Researcher: The target is a DUF86 domain-containing protein from Hydrogenimonas thermophila: MIKQKFLQDKELLIKQLRWIEISYEECKKIGIKDNYTIDEFGKFETLCSRYSRGIDFLIRKIFRTIDAYEFENQGTLIDVVNSAHKRGLIDNIDELRIMKDIKNTIVYEYIEDELVDVFEEVLKYCEVLIKIIKNTLGYMENMK

The starting design is a 77-residue minibinder: MLTKEEKLEKLAERFLAFAVKNIGMDPNASIEDVVTYMRVAFAFYDDFIKENADKLSEEAIKELEELYKEYEEIKKQ

The two are predicted to dock like this:
């Protein structure tokens, strides 16, 4: 049960990483602009969505699955994030705070100029997200 | 004049006192561990409040908000 859940969640994280990287590379090619075509704007919205879901999946699911697999108490969200940091999955807590703030902004921004600022921030911090996911997958691979 | 790190350690001492009283934190936790925990709690402030809602009186929430404000001021330096 726990081992099967762990392997399923690892597989889902691998798939999420692939989709995040695809969107990241697409949006890097578009770059930051004053105006976007409908197609370009849609690609950036997809990146924002994958970025946001990736952060939530890590924090609310994957880090808890790692805790459970190591027979640790499944504590509060704060406990789970603190444990992930002690494991070396998150290098910089201040960057994690910034990533959370960007995620929260994405849900409520419909103004094009402010959306441009969000897109630039997402491109920047998507590299941090990808690094955290890769650290986490490396950790999960070694747990066997 | 205190460095940013020293200000954070002093704030973490007050956070520990708050957390021992209100959420049952180990009073013997090292200051380094408390600083780290405090940073995480304040990064996820709404979740921290929600997860401890049944333990936090109105007075405790006011005290926590003062700590959070001070944390944010130190971070701006």
């Amino acid at each position: 049960m726990i081992k099967q859940k762990f392997l399923q969640d690892k597989e889902l994280l691998i798939k999420q990483l692939r989709w995040i990287e695809i969107s990241y590379e697409e949006c890097k090619k578009i770059g930051i602009k004053d105006n976007y075509t409908i197609d370009e704007f849609g690609k950036f919205e997809t990146l924002c969505s994958r970025y946001s879901r990736g952060i939530d999946f890590l924090i609310r699911k994957i880090f808890r699955t790692i805790d459970a697999y190591e027979f640790e108490n499944q504590g509060t969200l704060i406990d789970v994030v603190n444990s992930a940091h002690k494991r070396g999955l998150i290098d910089n807590i201040d960057e994690l705070r910034i990533m959370k703030d960007i995620k929260n902004t994405i849900v409520y921004e419909y103004i094009e100029d402010e959306l441009v600022d969000v897109f630039e921030e997402v491109l920047k911090y998507c590299e941090v997200l990808i690094k955290i996911i890769k650290n986490t997958l490396g950790y999960m691979e070694n747990m066997k | 004049m205190l460095t940013k790190e020293e200000k954070l350690e002093k704030l973490a001492e007050r956070f520990l006192a708050f957390a021992v009283k209100n959420i049952g934190m180990d009073p013997n936790a090292s200051i380094e561990d408390v600083v780290t925990y405090m940073r995480v709690a304040f990064a996820f402030y709404d979740d921290f409040i929600k997860e401890n809602a049944d333990k936090l009186s109105e007075e405790a929430i006011k005290e926590l908000e003062e700590l959070y404000k001070e944390y944010e001021e130190i971070k701006k330096q």

Where do they meet?

Modeller: On a mostly helical surface of the target, where I59, L77, I78, V81, I93 and L96 form a hydrophobic patch with charged residues such as D94, R97 and K100 around it. The binder lays Y37, V40, F44 and F48 against this patch, while its E51, Y68, E72 and K75 make polar contacts. All structures and effects here come from computation, not from experiment.

Researcher: What happens to the first candidate, with A43I and K75M in the binder?

Modeller: It is predicted to be highly advantageous and becomes the baseline. A43 touched only the target's R97, whereas isoleucine also lies against K100 and hydrogen-bonds to it through the backbone. M75 gives up a salt bridge with the target's D94 to rest on R97. Arginine and lysine have long hydrocarbon stems that may welcome nonpolar neighbours, though neither substitution can be credited alone.

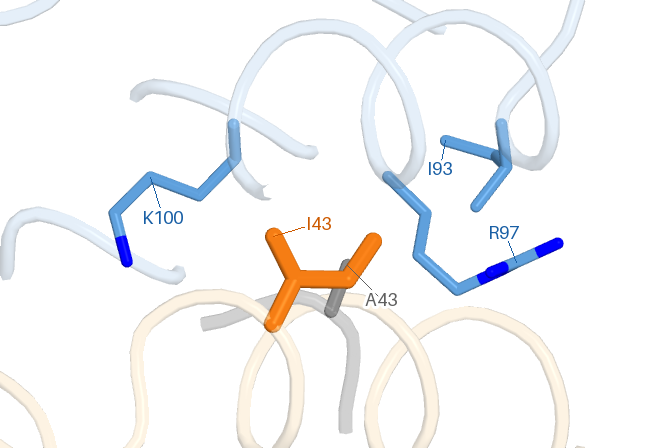
A43I beside I93, R97 and K100, with the old side chain gray, the new one orange and target residues blue. Throughout, dashed lines are the polar contacts of just the one model drawn; some don't hold up in repeat predictions, and the text doesn't count them.

Researcher: And I43M with M75R?

Modeller: That pair is predicted to be damaging, so I43 and M75 stay. M43 keeps isoleucine's contacts and adds the target's L96, but the binder's F44 loses its own contact with L96. R75 brings a positive charge close to the target's R97, and repulsion may contribute.

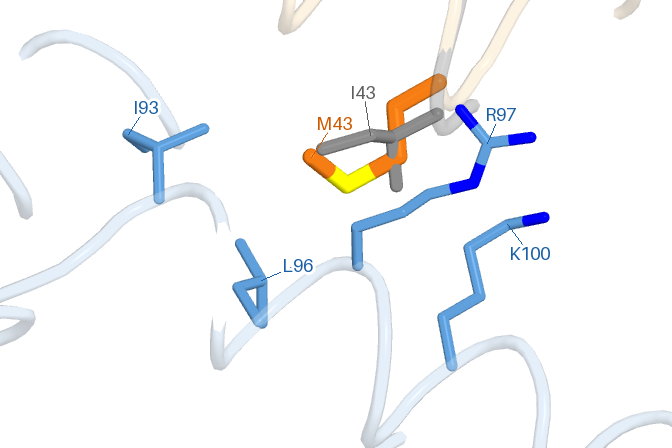
I43M with the target's I93, L96, R97 and K100.

Researcher: What about I43P?

Modeller: Proline is predicted to be severely damaging, and the baseline stands. Where I43 met the target's R97 and K100, there is now no reliable bound arrangement to inspect. Proline lacks the amide hydrogen that helices rely on, so it may distort the binder's second helix.

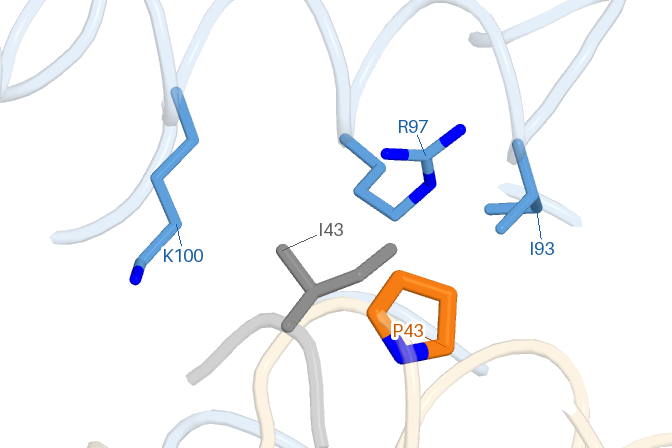
I43P with the target's I93, R97 and K100.

Researcher: How does F48T fare?

Modeller: It is predicted to be very damaging and is dropped. The phenylalanine ring in the binder's third helix rests on the target's I78, which threonine hardly reaches. The binder's Y37 gains contacts with the target's D79 and N82, but these apparently cannot replace the lost hydrophobic cover.

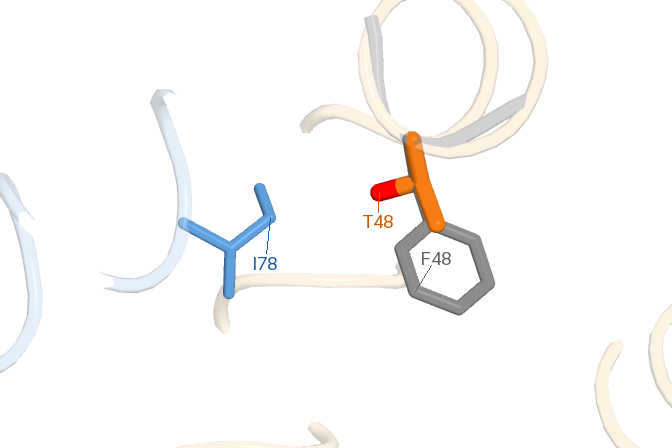
F48T with the target's I78.

Researcher: Suppose the binder takes V40A and M75A.

Modeller: Together they are predicted to be highly damaging, so both are discarded. In the baseline, V40 sits against the target's I78, V81 and N82, and M75 against R97. This candidate has no dependable docking position. Trimming both to methyl groups probably removes too much packing, but their shares cannot be separated.

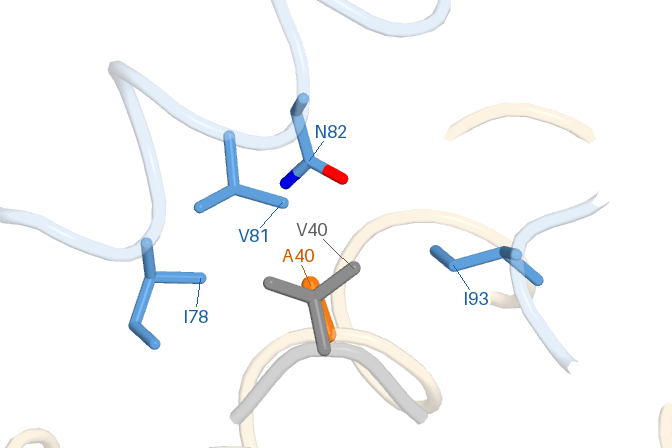
V40A with the target's I78, V81, N82 and I93.

Researcher: What do Y37Q and V40Y do?

Modeller: They are predicted to be tolerated, with little net change, and the baseline is kept. Q37 only grazes the target's I78, which Y37 lay against. Y40 leaves I78 and N82, keeps V81, extends to I90, I93 and L96, and hydrogen-bonds to H85. There seems to be room for a ring here, and gains may offset losses.

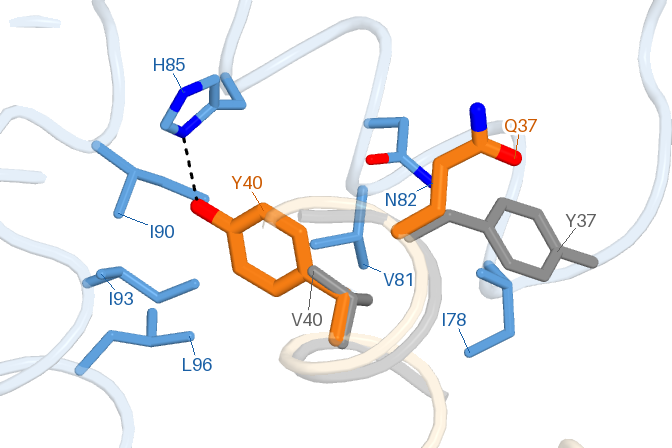
V40Y and Y37Q with the target's I78, V81, N82, H85, I90, I93 and L96.

Researcher: And R39K by itself?

Modeller: This substitution is predicted to be advantageous and joins the baseline. Like arginine, lysine leans on the target's I93 and forms a salt bridge with D94. The binder's neighbouring V40 now reaches I93 too. The slimmer lysine may allow a closer fit, although its own contacts do not explain the gain.

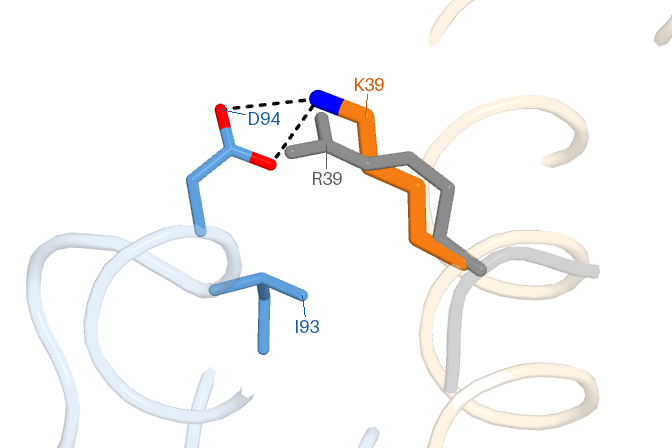
R39K with the target's I93 and D94.

Researcher: What comes of Y71L?

Modeller: Leucine is predicted to be tolerated, making no real difference, and is not adopted. Y71, in the binder's fourth helix, only brushes the target's R97, and L71 has no lasting contact. There was presumably little to lose.

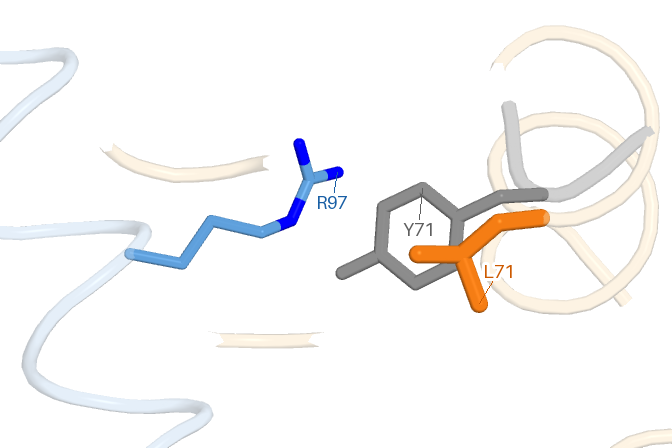
Y71L with the target's R97.

Researcher: How about E51L?

Modeller: It is predicted to be damaging, and E51 remains. In the baseline, this glutamate forms a salt bridge with the target's R64, lies against T76 and L77, and accepts a hydrogen bond from the L77 backbone. Leucine retains only the T76 contact, having no charge or acceptor for those polar partners.

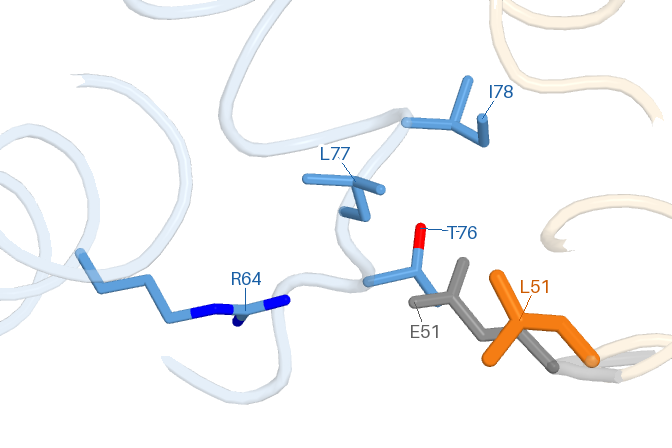
E51L with the target's R64, T76, L77 and I78.

Researcher: Where do Y37M and I43L lead?

Modeller: The candidate is predicted to be strongly damaging and is set aside. M37 loses tyrosine's contact with the target's I78 and just skims N82. L43 keeps the R97 and K100 contacts and adds L96. Uncovering I78 may matter, or leucine's shape may fit less well, but the contacts leave the size of the loss unexplained.

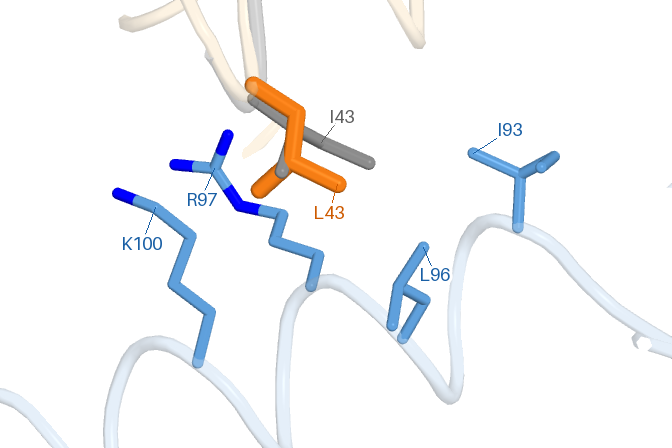
I43L with the target's I93, L96, R97 and K100.

Researcher: What about V40I with K76N?

Modeller: The pair is predicted to be advantageous, and both enter the baseline. I40 meets the same target residues as valine, I78, V81, N82 and I93, and its extra carbon may fill the space better. The binder's K76 had no stable partner, while N76 hydrogen-bonds to the target's R97 and removes a positive charge near it. Either substitution could be responsible.

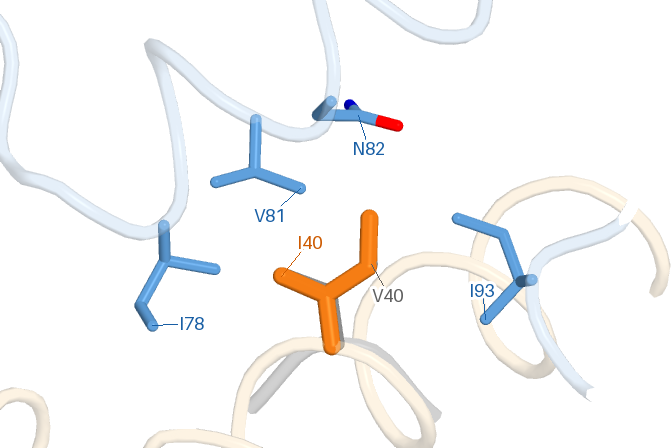
V40I with the target's I78, V81, N82 and I93.

Researcher: And D47N with E51W?

Modeller: This combination is predicted to be damaging, so both acids stay. N47 still touches the target's L77 but loses aspartate's salt bridge with R60. W51 keeps only T76, giving up R64 and L77. Those two target arginines appear to prefer negatively charged partners.

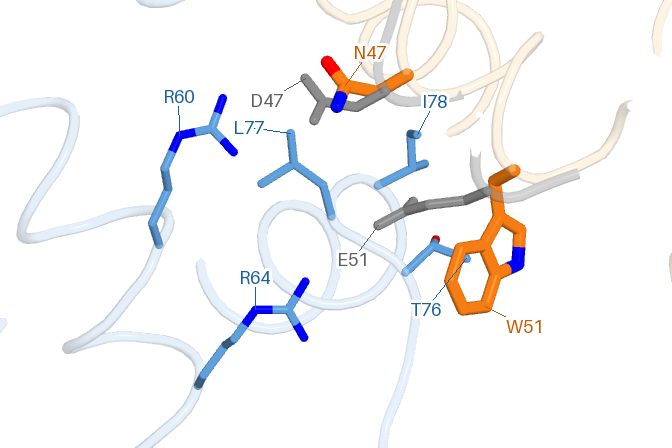
E51W and D47N with the target's R60, R64, T76, L77 and I78.

Researcher: What is the effect of I23L and E32Q?

Modeller: They are predicted to be tolerated, essentially neutral, and the baseline is unchanged. These positions, in the binder's first and second helices, make no persistent contact with the target before or after, which fits the outcome.

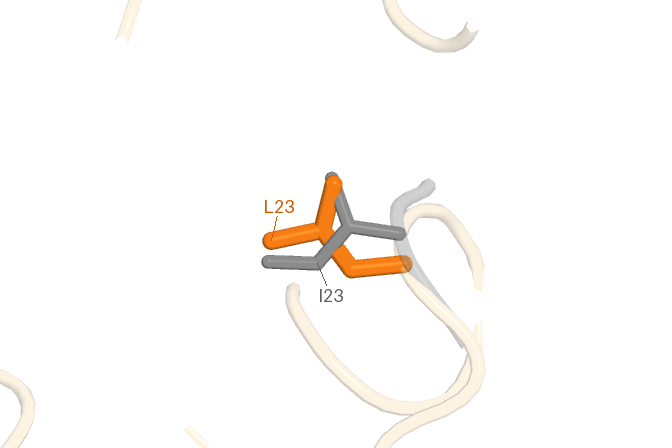
I23L, with no target residue near enough to be drawn.

Researcher: How do Y37V and E51Q compare with the baseline?

Modeller: They are predicted to be damaging and are not kept. V37 scarcely reaches the target's I78. Q51 preserves the T76 contact and the hydrogen bond to the L77 backbone, but loses the packing against L77 and, being neutral, the R64 salt bridge. The loss could come from either position.

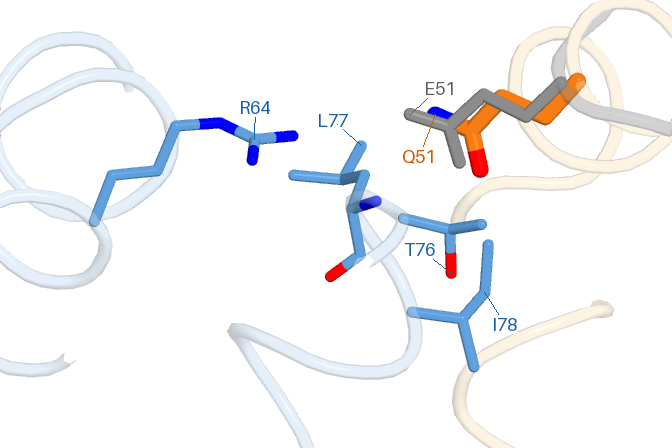
E51Q with the target's R64, T76, L77 and I78.

Researcher: What about I40Q and E51D?

Modeller: That candidate is predicted to be very damaging, and the baseline holds. Q40 loses the target's I78 and puts a polar amide beside V81 and I93. D51 keeps the charge and the backbone hydrogen bond, yet loses the R64 salt bridge and the L77 packing. Aspartate is one carbon shorter, so reach may matter as well as charge.

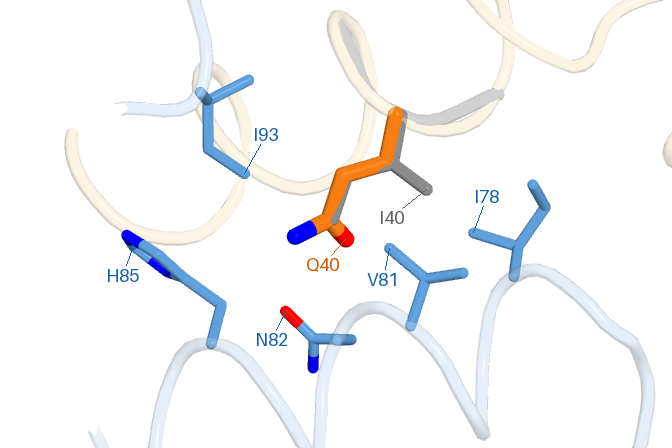
I40Q with the target's I78, V81, N82, H85 and I93.

Researcher: And I40N with N76Q?

Modeller: These are predicted to be severely damaging and are left out. N40 keeps the target's V81 and hydrogen-bonds to N82, but loses I78 and I93. Q76 loses the hydrogen bond to the target's R97, and the binder's M75 slips off that residue too. One new polar contact seems a poor trade for all this.

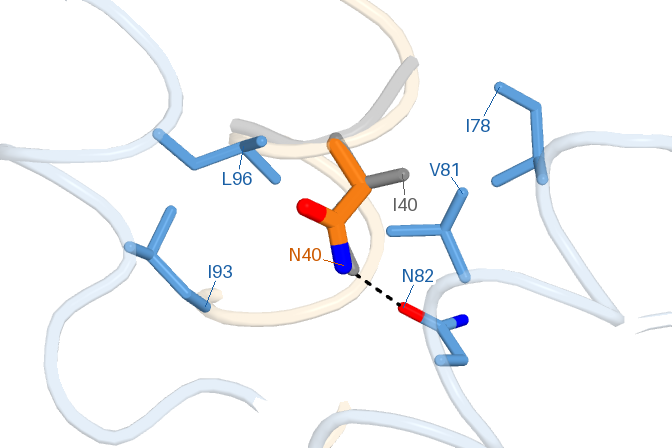
I40N with the target's I78, V81, N82, I93 and L96.

Researcher: Which design is best overall?

Modeller: The one carrying R39K, V40I, A43I, K75M and K76N. It is predicted to be far better than the start, with a confidently modelled interface: MLTKEEKLEKLAERFLAFAVKNIGMDPNASIEDVVTYMKIAFIFYDDFIKENADKLSEEAIKELEELYKEYEEIMNQ

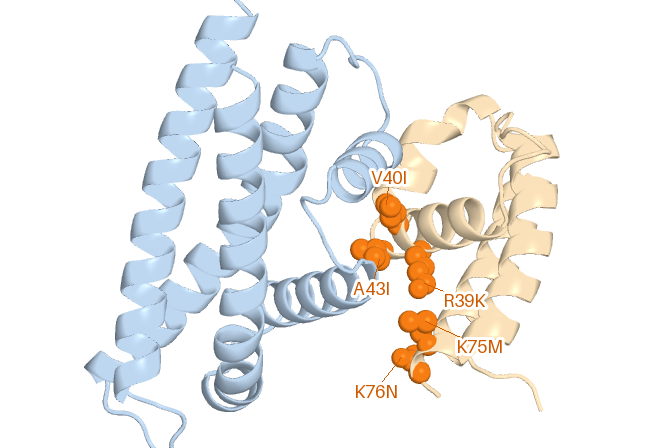
The final complex, with the target pale blue, the binder pale orange and side chains that differ from the start as orange spheres.

Researcher: So what does this target want from a binder?

Modeller: The predictions favor hydrophobic cover on its central patch, with isoleucine at binder position 40 and aromatic rings at 37 and 48 over the target's I78. The binder's F44 also sits in that patch, though no substitution tests it. Around the target's R97 and K100, they favor isoleucine at 43, methionine at 75 and asparagine at 76, each introduced as part of a pair. At the rim they favor matched charges, with the binder's K39 facing D94, D47 facing R60, and E51 reaching both R64 and the L77 backbone.

They argue against proline at 43, a small side chain at 48 and losing glutamate at 51. Less certainly, since the evidence comes from pairs, they disfavor alanine or a polar amide at 40, methionine or leucine at 43, and a positive charge beside the target's R97.